The target is the basic phospholipase A2 CoaTx-II: SLVELGKMILQETGKNAIPSYGFYGCNCGWGGRGKPKDATDRCCFVHKCCYKKLTDCDPKTDIYSYSWKNKTIICDVNNPCLKEMCECDKAVAICLRENLDTYNKKYRIYPKFLCKKPDTC

The starting binder is a nanobody: EVQLLESGGGEVQPGGSLRLSCAASGFTFSSFMMSWYRQAPGKQREWVSTINWESVYYYAESVKGRFTISRDNAKNTLYLQMSSLRAEDTAVYYCAKLGDIWKLGVNLPDSWGQGTLVTVKP

Predicted structure:
């Protein structure tokens, strides 16, 4: 669920997910997909594309368990859809951490209507 | 209950300057994104500029470098400083309050002012 996603983002980046990524660019947080503004926004574009592959679970509400061991997210769930969801969330949390160096405050609360048509997944 | 009252429009020569103001009431001004739009005769209303609640700003390409959006949250007032005005800037300029992103999912106008006319004489 969004709860696990937010926790993973905090664990990897040290930033609270909603203030830092809840309205970022064209793809992070609220809304659909758009043409990514930067590397951080592209992480979120890929993440939303990852969620489109999920057919048997709801990423907004379905809860899964994961472990935080040796500063590493471990997705060890039995359900195939929830495993895939957990891996989507892990990947974006890592991607956001890896691109903190180019995080741009100009995009933190971006007016989404300015976004161009999204690329295909 | 939301009220947006534009002022500062008028006639100006090419290359001239005008400052538009929009007095806002009926909502918590500092919590919302605010925009300027304009509508030339016979044309669709077009976006000019937006300022978010942290005073980060965005401009249409046609006005970059010539127009400056700002806000004064203590006075509940939105501004548009226009300089290097051109004939194609002639339009009715509208102040707009953008909707609550948490409720609408997008930052679209949900309230408009009456507009103020800007005429750039040839």
């Amino acid at each position: 669920s969004l709860v696990e996603l937010g926790k993973m983002i905090l664990q990897e980046t040290g930033k609270n997910a909603i203030p830092s990524y809840g309205f970022y660019g064209c793809n992070c947080g609220w809304g659909g997909r758009g043409k990514p503004k930067d590397a951080t926004d592209r992480c979120c574009f890929v993440h939303k594309c990852c969620y489109k592959k999920l057919t048997d679970c709801d990423p907004k509400t379905d809860i899964y368990s994961y472990s935080w061991k040796n500063k590493t997210i471990i997705c060890d769930v039995n359900n195939p859809c929830l495993k895939e969801m957990c891996e989507c969330d892990k990947a974006v949390a890592i991607c956001l951490r890896e691109n903190l160096d180019t995080y741009n405050k100009k995009y933190r609360i971006y007016p989404k209507f300015l976004c161009k048509k999204p690329d295909t997944c | 209950e939301v009220q947006l009252l534009e002022s500062g429009g008028g006639e100006v020569q090419p290359g001239g300057s005008l400052r538009l103001s929009c007095a806002a009431s009926g909502f918590t001004f500092s919590s919302f994104m605010m925009s300027w739009y304009r509508q030339a005769p016979g044309k669709q209303r077009e976006w000019v500029s937006t300022i978010n609640w942290e005073s980060v700003y965005y401009y249409a390409e046609s006005v970059k470098g010539r127009f400056t959006i700002s806000r004064d949250n203590a006075k509940n007032t939105l501004y548009l400083q226009m300089s290097s005005l051109r004939a194609e800037d002639t339009a009715v300029y509208y102040c707009a309050k953008l909707g609550d992103i948490w409720k609408l999912g997008v930052n679209l106008p949900d309230s408009w002012g009456q507009g103020t006319l800007v005429t750039v004489k040839p």

The site combines two parts of the target. One runs from Lys105 to Leu114, where basic side chains alternate with the hydrophobic or aromatic Ile109, Tyr110, Pro111, Phe113 and Leu114. The other comprises Ile18, Phe23 and Trp30. The starting nanobody meets the first with all three CDR loops and its framework residue Trp47, and the second with CDR3. Numbering is sequential along each chain and follows no antibody scheme.

All structures and binding outcomes here are computed, and none is measured in the lab. Each design makes one or more swaps in the incumbent, the best nanobody so far, and is compared with it.

The first design swaps Glu54 to Tyr, Tyr57 to Gln and Tyr58 to Ile in CDR2, and Gly105 to Leu in CDR3. Predicted binding is weaker. In the incumbent, Glu54 forms a salt bridge with target Arg108, while Tyr58 lies against target Lys106, Tyr110, Pro111 and Leu114. The other two positions only graze the site. The variant cannot be placed reliably, so the loss of the charge and the broad ring is only a plausible cause.

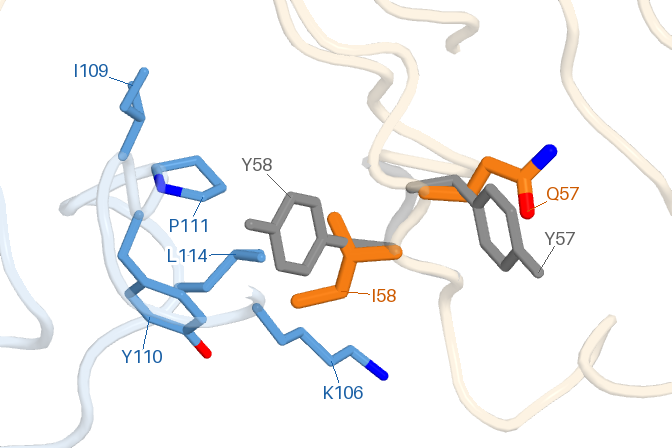
Tyr58 to Ile and Tyr57 to Gln, overlaid on the incumbent's pose, with old side chains gray, new ones orange, and target Lys106, Ile109, Tyr110, Pro111 and Leu114 blue. Only one of the repeated predictions is pictured each time, with dashes for its possible hydrogen bonds; some don't hold up in repeat predictions, and the text doesn't count them.

Tyr58 to Phe, made alone, is predicted to be tolerated, with binding about unchanged. Removing the hydroxyl ends the hydrogen bonds to the backbone of target Lys106 and Ile109, but the ring keeps all its neighbors. This suggests that the ring supplies most of what the position contributes. With no gain, the swap is not carried forward.

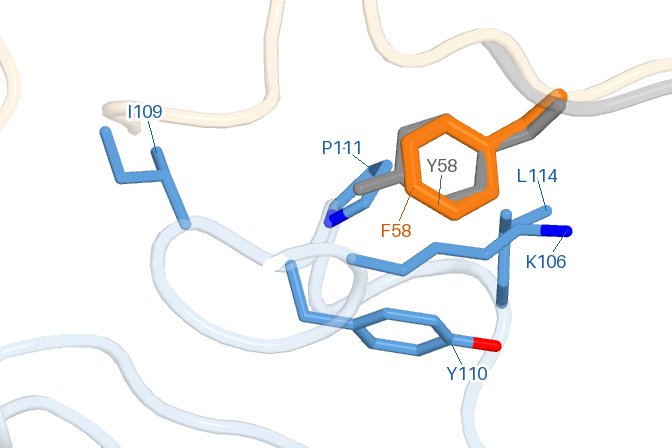
Tyr58 to Phe beside target Lys106, Ile109, Tyr110, Pro111 and Leu114.

Combining Met33 to Ser, Glu54 to Phe, Tyr58 to Val and Trp102 to Met weakens predicted binding. Before the swaps, Met33 in CDR1 rests on target Ile109 and Pro111, and Trp102 in CDR3 on target Phe23. The design shrinks a contacting side chain in every loop and removes the acid at 54. No dependable pose results, and the effects cannot be separated.

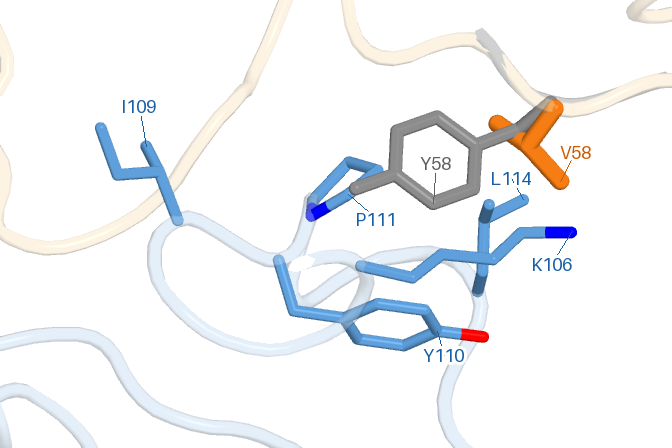
Tyr58 to Val, overlaid on the incumbent's pose, with target Lys106, Tyr110, Pro111 and Leu114.

The next design carries Glu54 to Asp, Tyr57 to Trp, Tyr58 to Ile and Trp102 to Gln, a set predicted to be damaging. It shortens the acid that pairs with target Arg108 and removes the rings facing target Pro111 and Phe23. Any of these changes could be responsible, but the new contacts are too uncertain to decide.

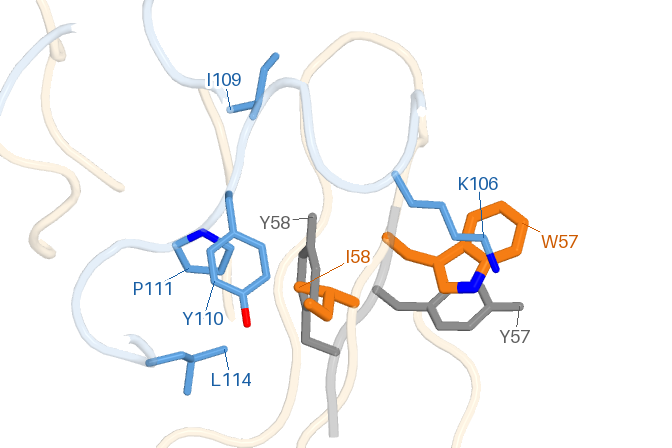
Tyr58 to Ile and Tyr57 to Trp, with target Lys106, Ile109, Tyr110, Pro111 and Leu114.

With Ile101 to Val as the only swap, predicted binding is weaker. This CDR3 isoleucine touches target Phe23, and its backbone hydrogen-bonds to target Trp30. Valine has the same backbone and similar branching but one carbon fewer, yet the complex no longer has a well-defined pose. The extra reach of isoleucine may be needed to seat the loop on the aromatic patch.

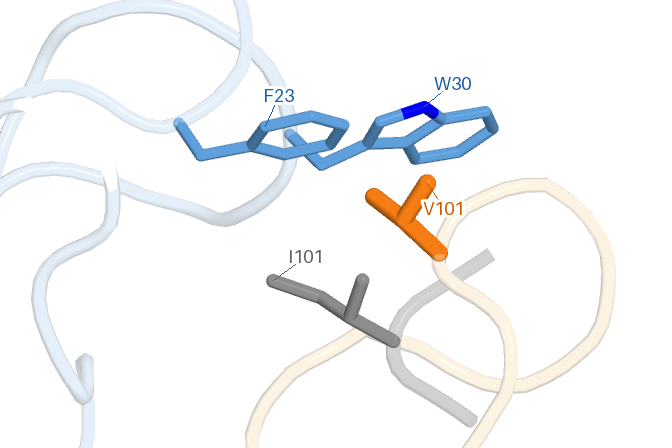
Ile101 to Val beside target Phe23 and Trp30.

Glu54 to Leu is predicted to be damaging. Besides pairing with target Arg108, the glutamate leans on target Ile109. Leucine could in principle supply that nonpolar contact, but it cannot form a salt bridge. The variant has no reliable pose, though the result suggests that hydrophobic bulk is no substitute for the charge pair.

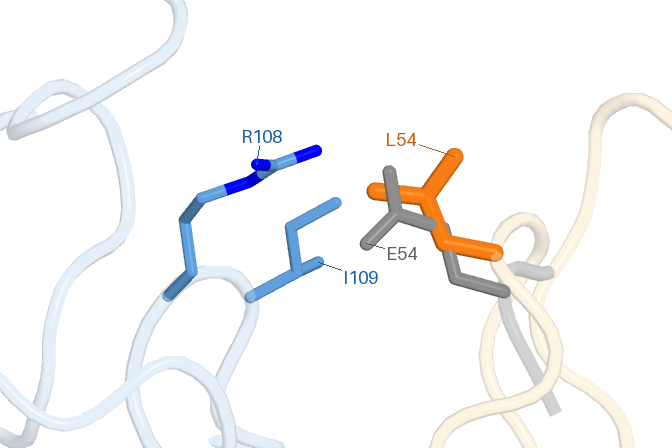
Glu54 to Leu beside target Arg108 and Ile109.

Met33 to Trp, Glu54 to Gln, Ile101 to Trp and Trp102 to Met together give weaker predicted binding. Glutamine removes the charge opposite target Arg108, and large rings replace the aliphatic side chains that meet target Pro111 and Phe23, while the existing ring at 102 disappears. Crowding and lost charge are both possible causes, and there is no trustworthy pose to distinguish them.

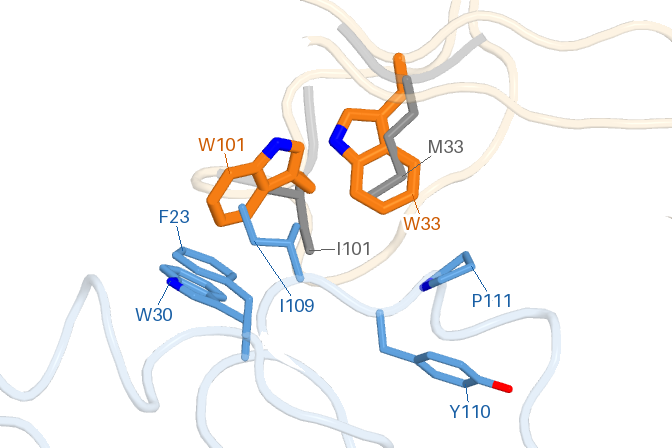
Met33 to Trp and Ile101 to Trp, with target Phe23, Trp30, Ile109, Tyr110 and Pro111.

Swapping Gly105 to Asp leaves predicted binding about the same. The CDR3 glycine only brushes target Trp30, and the aspartate makes no lasting contact. Even against a basic target, an added negative charge seems to bring little when it has no partner. The incumbent keeps its glycine.

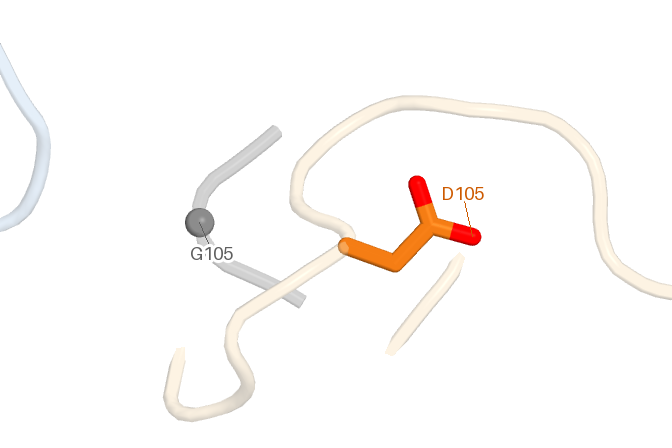
Gly105 to Asp, with the incumbent overlaid on the variant's pose and no target residue near enough to draw.

On its own, Met33 to Trp weakens predicted binding. Methionine is slim and flexible, which may let it fit against target Ile109 and Pro111 where a rigid indole cannot. The variant's placement is uncertain, so crowding remains an inference.

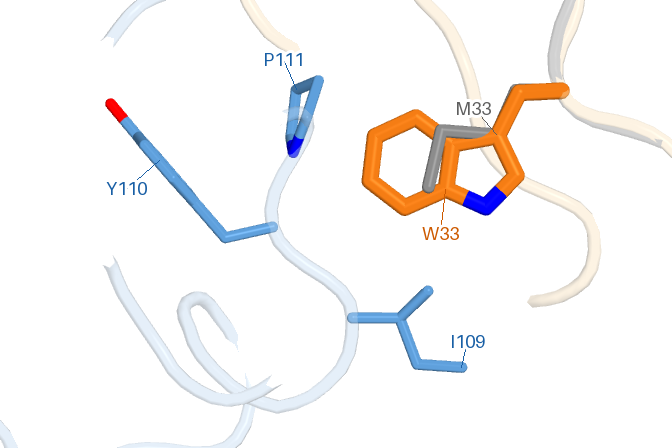
Met33 to Trp, overlaid on the incumbent's pose, with target Ile109, Tyr110 and Pro111.

A design with Glu54 to Asp, Tyr58 to Leu, Trp102 to Val and Leu108 to Met is predicted to bind more weakly. Leu108 in CDR3 has only marginal contact with target Phe113, so suspicion falls mainly on the shortened acid and the two lost rings. Leucine and valine are hydrophobic but lack a flat aromatic face. No firm pose is available to check this reading.

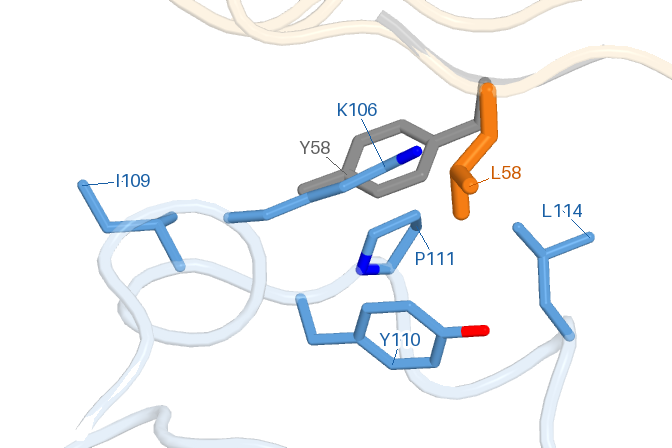
Tyr58 to Leu, overlaid on the incumbent's pose, with target Lys106, Tyr110, Pro111 and Leu114.

Glu54 to Asp, Tyr57 to Ala, Ile101 to Gly and Trp102 to Phe are jointly predicted to be damaging. The binder keeps Tyr58 this time, but of the two side chains on target Phe23, one is removed and the other reduced. The acid facing target Arg108 is also shorter. The new interface is unresolved, and no single swap can be blamed.

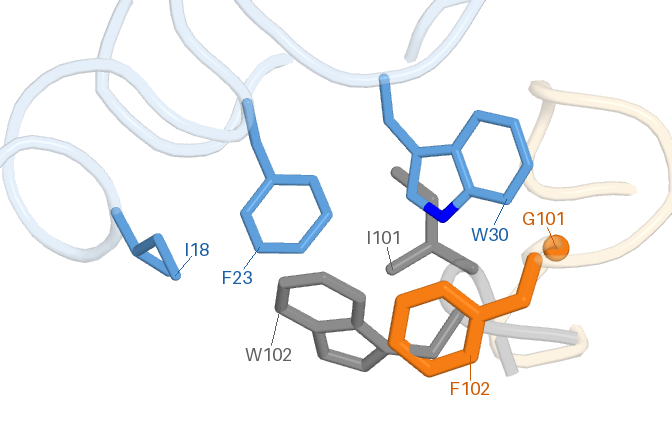
Trp102 to Phe and Ile101 to Gly, overlaid on the incumbent's pose, with target Ile18, Phe23 and Trp30.

When Asn52 to Phe and Trp53 to Tyr in CDR2 accompany Asn107 to Ala and Leu108 to Tyr in CDR3, predicted binding is weaker. In the incumbent, Asn52 and Asn107 hydrogen-bond to the target backbone at Ile109 and Lys112 respectively, and Trp53 lies on target Ile109. Neither the phenylalanine nor the alanine side chain can make such bonds, which may contribute, although the variant yields no credible pose.

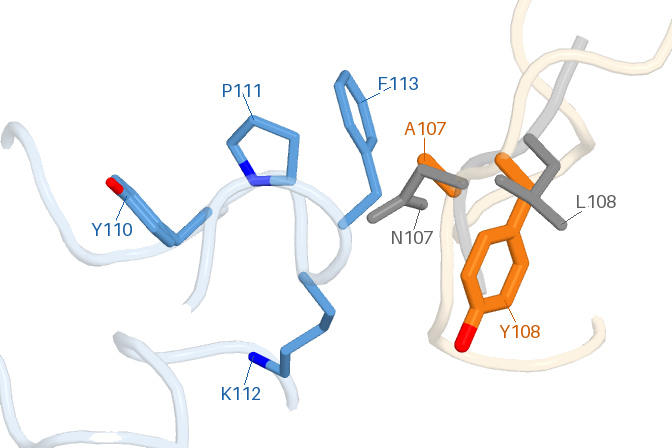
Asn107 to Ala and Leu108 to Tyr, with target Tyr110, Pro111, Lys112 and Phe113.

Val106 to Asp, in CDR3, is predicted to be advantageous. Valine has no persistent contact, whereas aspartate sits against target Phe113 and the two backbones share a hydrogen bond. The binder's Asn107 meanwhile gives up its contact with target Pro111. No new salt bridge appears, so the benefit may come from how the loop settles against the target. This design becomes the incumbent.

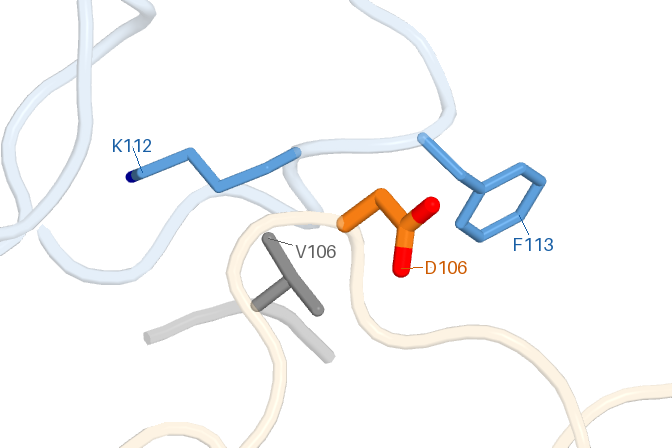
Val106 to Asp beside target Lys112 and Phe113.

On that background, Asn107 to Gly weakens predicted binding. The hydrogen bond to the backbone of target Lys112 is lost, and glycine only skims target Phe113. The effect spreads: binder Asp106 no longer rests on Phe113, and target Ile109 loses both its hydrogen bond from Asn52 and its contact with Glu54. Asn107 therefore appears to help hold both CDR2 and CDR3 in register with the target.

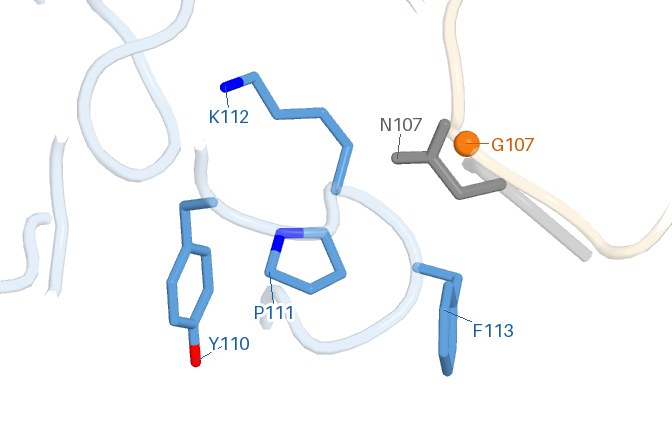
Asn107 to Gly beside target Tyr110, Pro111, Lys112 and Phe113.

With Glu54 to Asp now made alone, predicted binding is far weaker. Aspartate keeps the charge but is one methylene shorter, and the variant cannot be placed with confidence. Glutamate's length probably lets it reach target Arg108 while lying along target Ile109. Together with the leucine result, this suggests that the position needs both charge and reach.

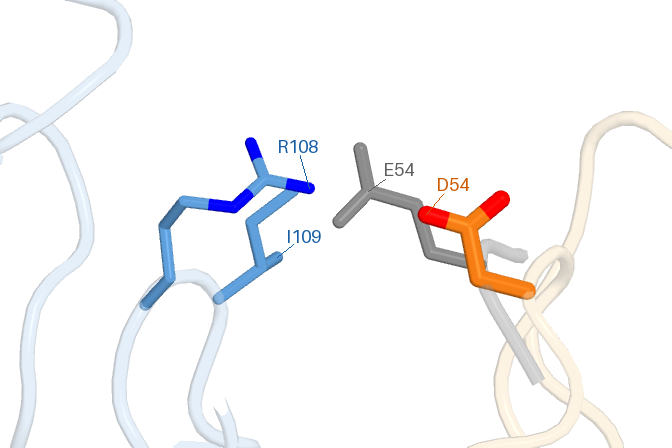
Glu54 to Asp beside target Arg108 and Ile109.

Changing Trp53 to Leu in CDR2 makes predicted binding far stronger. Both side chains contact target Ile109, which now gains binder Ile101 as a neighbor and loses binder Met33. The smaller residue may allow the loops to close differently around Ile109, but these modest changes do not account for the size of the gain. Leu53 joins Asp106 in the incumbent.

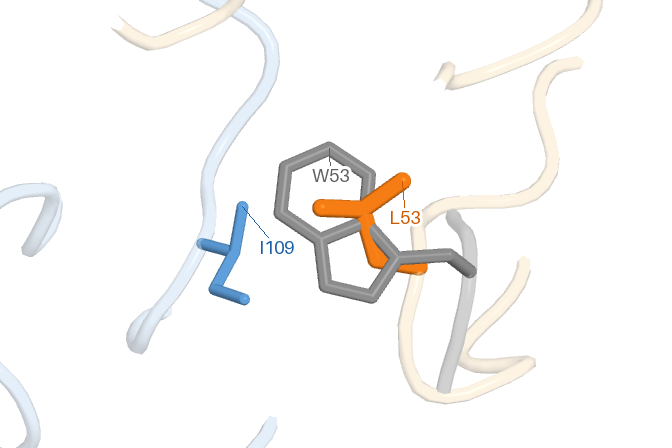
Trp53 to Leu beside target Ile109.

The next design swaps Tyr57 to Thr and Tyr58 to Phe in CDR2, and Gly99 to Ala and Leu104 to Gly in CDR3. Predicted binding is stronger. Phe58 again keeps the ring contacts without the hydrogen bonds, and Thr57, like the tyrosine, only grazes target Lys106. Position 99 still makes no steady contact, while Gly104 acquires a faint one with target Trp30.

Elsewhere, binder Asn52 takes over from Leu53 in lying against target Ile109, binder Leu98 leaves target Phe113, and binder Asp106 loses a contact with target Lys112. These shifts do not clearly explain the gain, and no one swap can be credited. All four are carried forward.

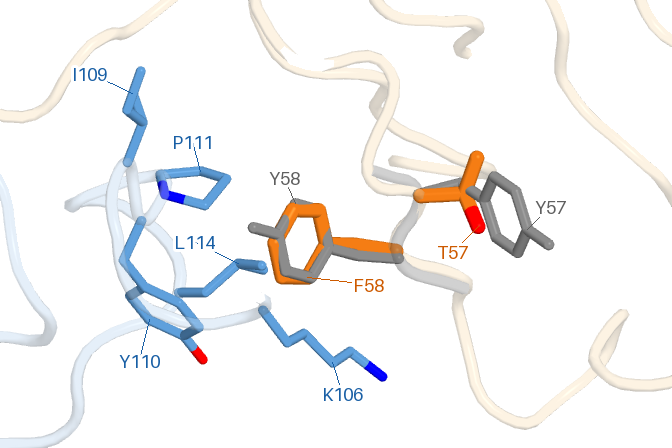
Tyr58 to Phe and Tyr57 to Thr, with target Lys106, Ile109, Tyr110, Pro111 and Leu114.

Trp102 to Pro is predicted to be severely damaging. In the incumbent, the tryptophan spans target Ile18, Phe23 and Trp30, and its backbone hydrogen-bonds to Trp30. Proline retains only a glancing contact with Trp30. It is much smaller, lacks a backbone NH and restricts the loop's shape, any of which could matter. The rest of the interface also shifts: binder Met33 replaces Asn52 and Ile101 against target Ile109, and binder Leu98 replaces Asp106 against target Phe113. The incumbent stands.

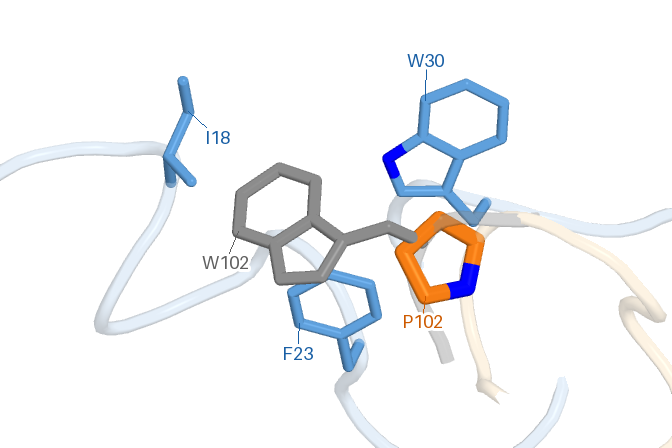
Trp102 to Pro beside target Ile18, Phe23 and Trp30.

The best design overall carries Trp53 to Leu, Tyr57 to Thr, Tyr58 to Phe, Gly99 to Ala, Leu104 to Gly and Val106 to Asp. Its predicted binding is far stronger than that of the starting nanobody, and its interface is modelled with confidence.

Its sequence is: EVQLLESGGGEVQPGGSLRLSCAASGFTFSSFMMSWYRQAPGKQREWVSTINLESVTFYAESVKGRFTISRDNAKNTLYLQMSSLRAEDTAVYYCAKLADIWKGGDNLPDSWGQGTLVTVKP

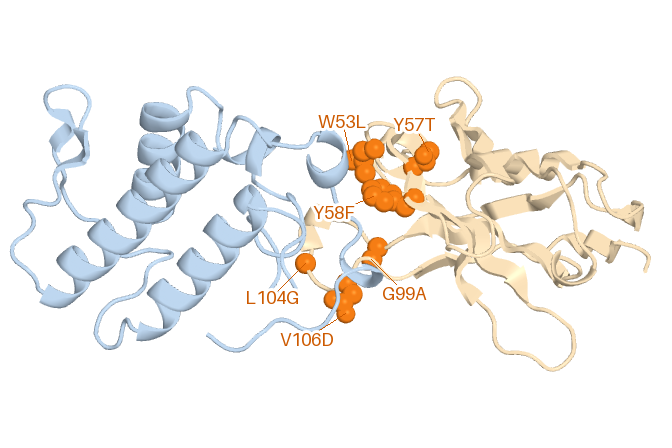
The whole final complex, with the target pale blue, the binder pale orange and the side chains that differ from the start as orange spheres.

Against this target, the predictions favor a binder that covers both hydrophobic surfaces and adds a few precisely placed polar contacts. In CDR2, that means glutamate at 54 to pair with target Arg108, and an aromatic ring at 58, hydroxyl optional, against target Lys106, Tyr110, Pro111 and Leu114. Leucine is strongly preferred to tryptophan at 53. In CDR3, they favor isoleucine at 101 and tryptophan at 102 for the patch around target Phe23, aspartate over valine at 106 beside target Phe113, and asparagine at 107 to bond with the backbone of target Lys112. The best model also places binder Trp47 on target Phe113 and Leu114 and bonds binder Asn52 to the backbone of target Ile109, though neither position is tested alone.

The predictions argue against shortening Glu54 or making it hydrophobic, enlarging Met33 to tryptophan, trimming Ile101, and placing proline at 102 or glycine at 107. Aliphatic residues at 58 also fare poorly, but are seen only alongside other swaps. Negative charge alone is not expected to suffice against this basic protein: an acid with no partner changes little, and one that is a carbon too short is predicted to cost a great deal.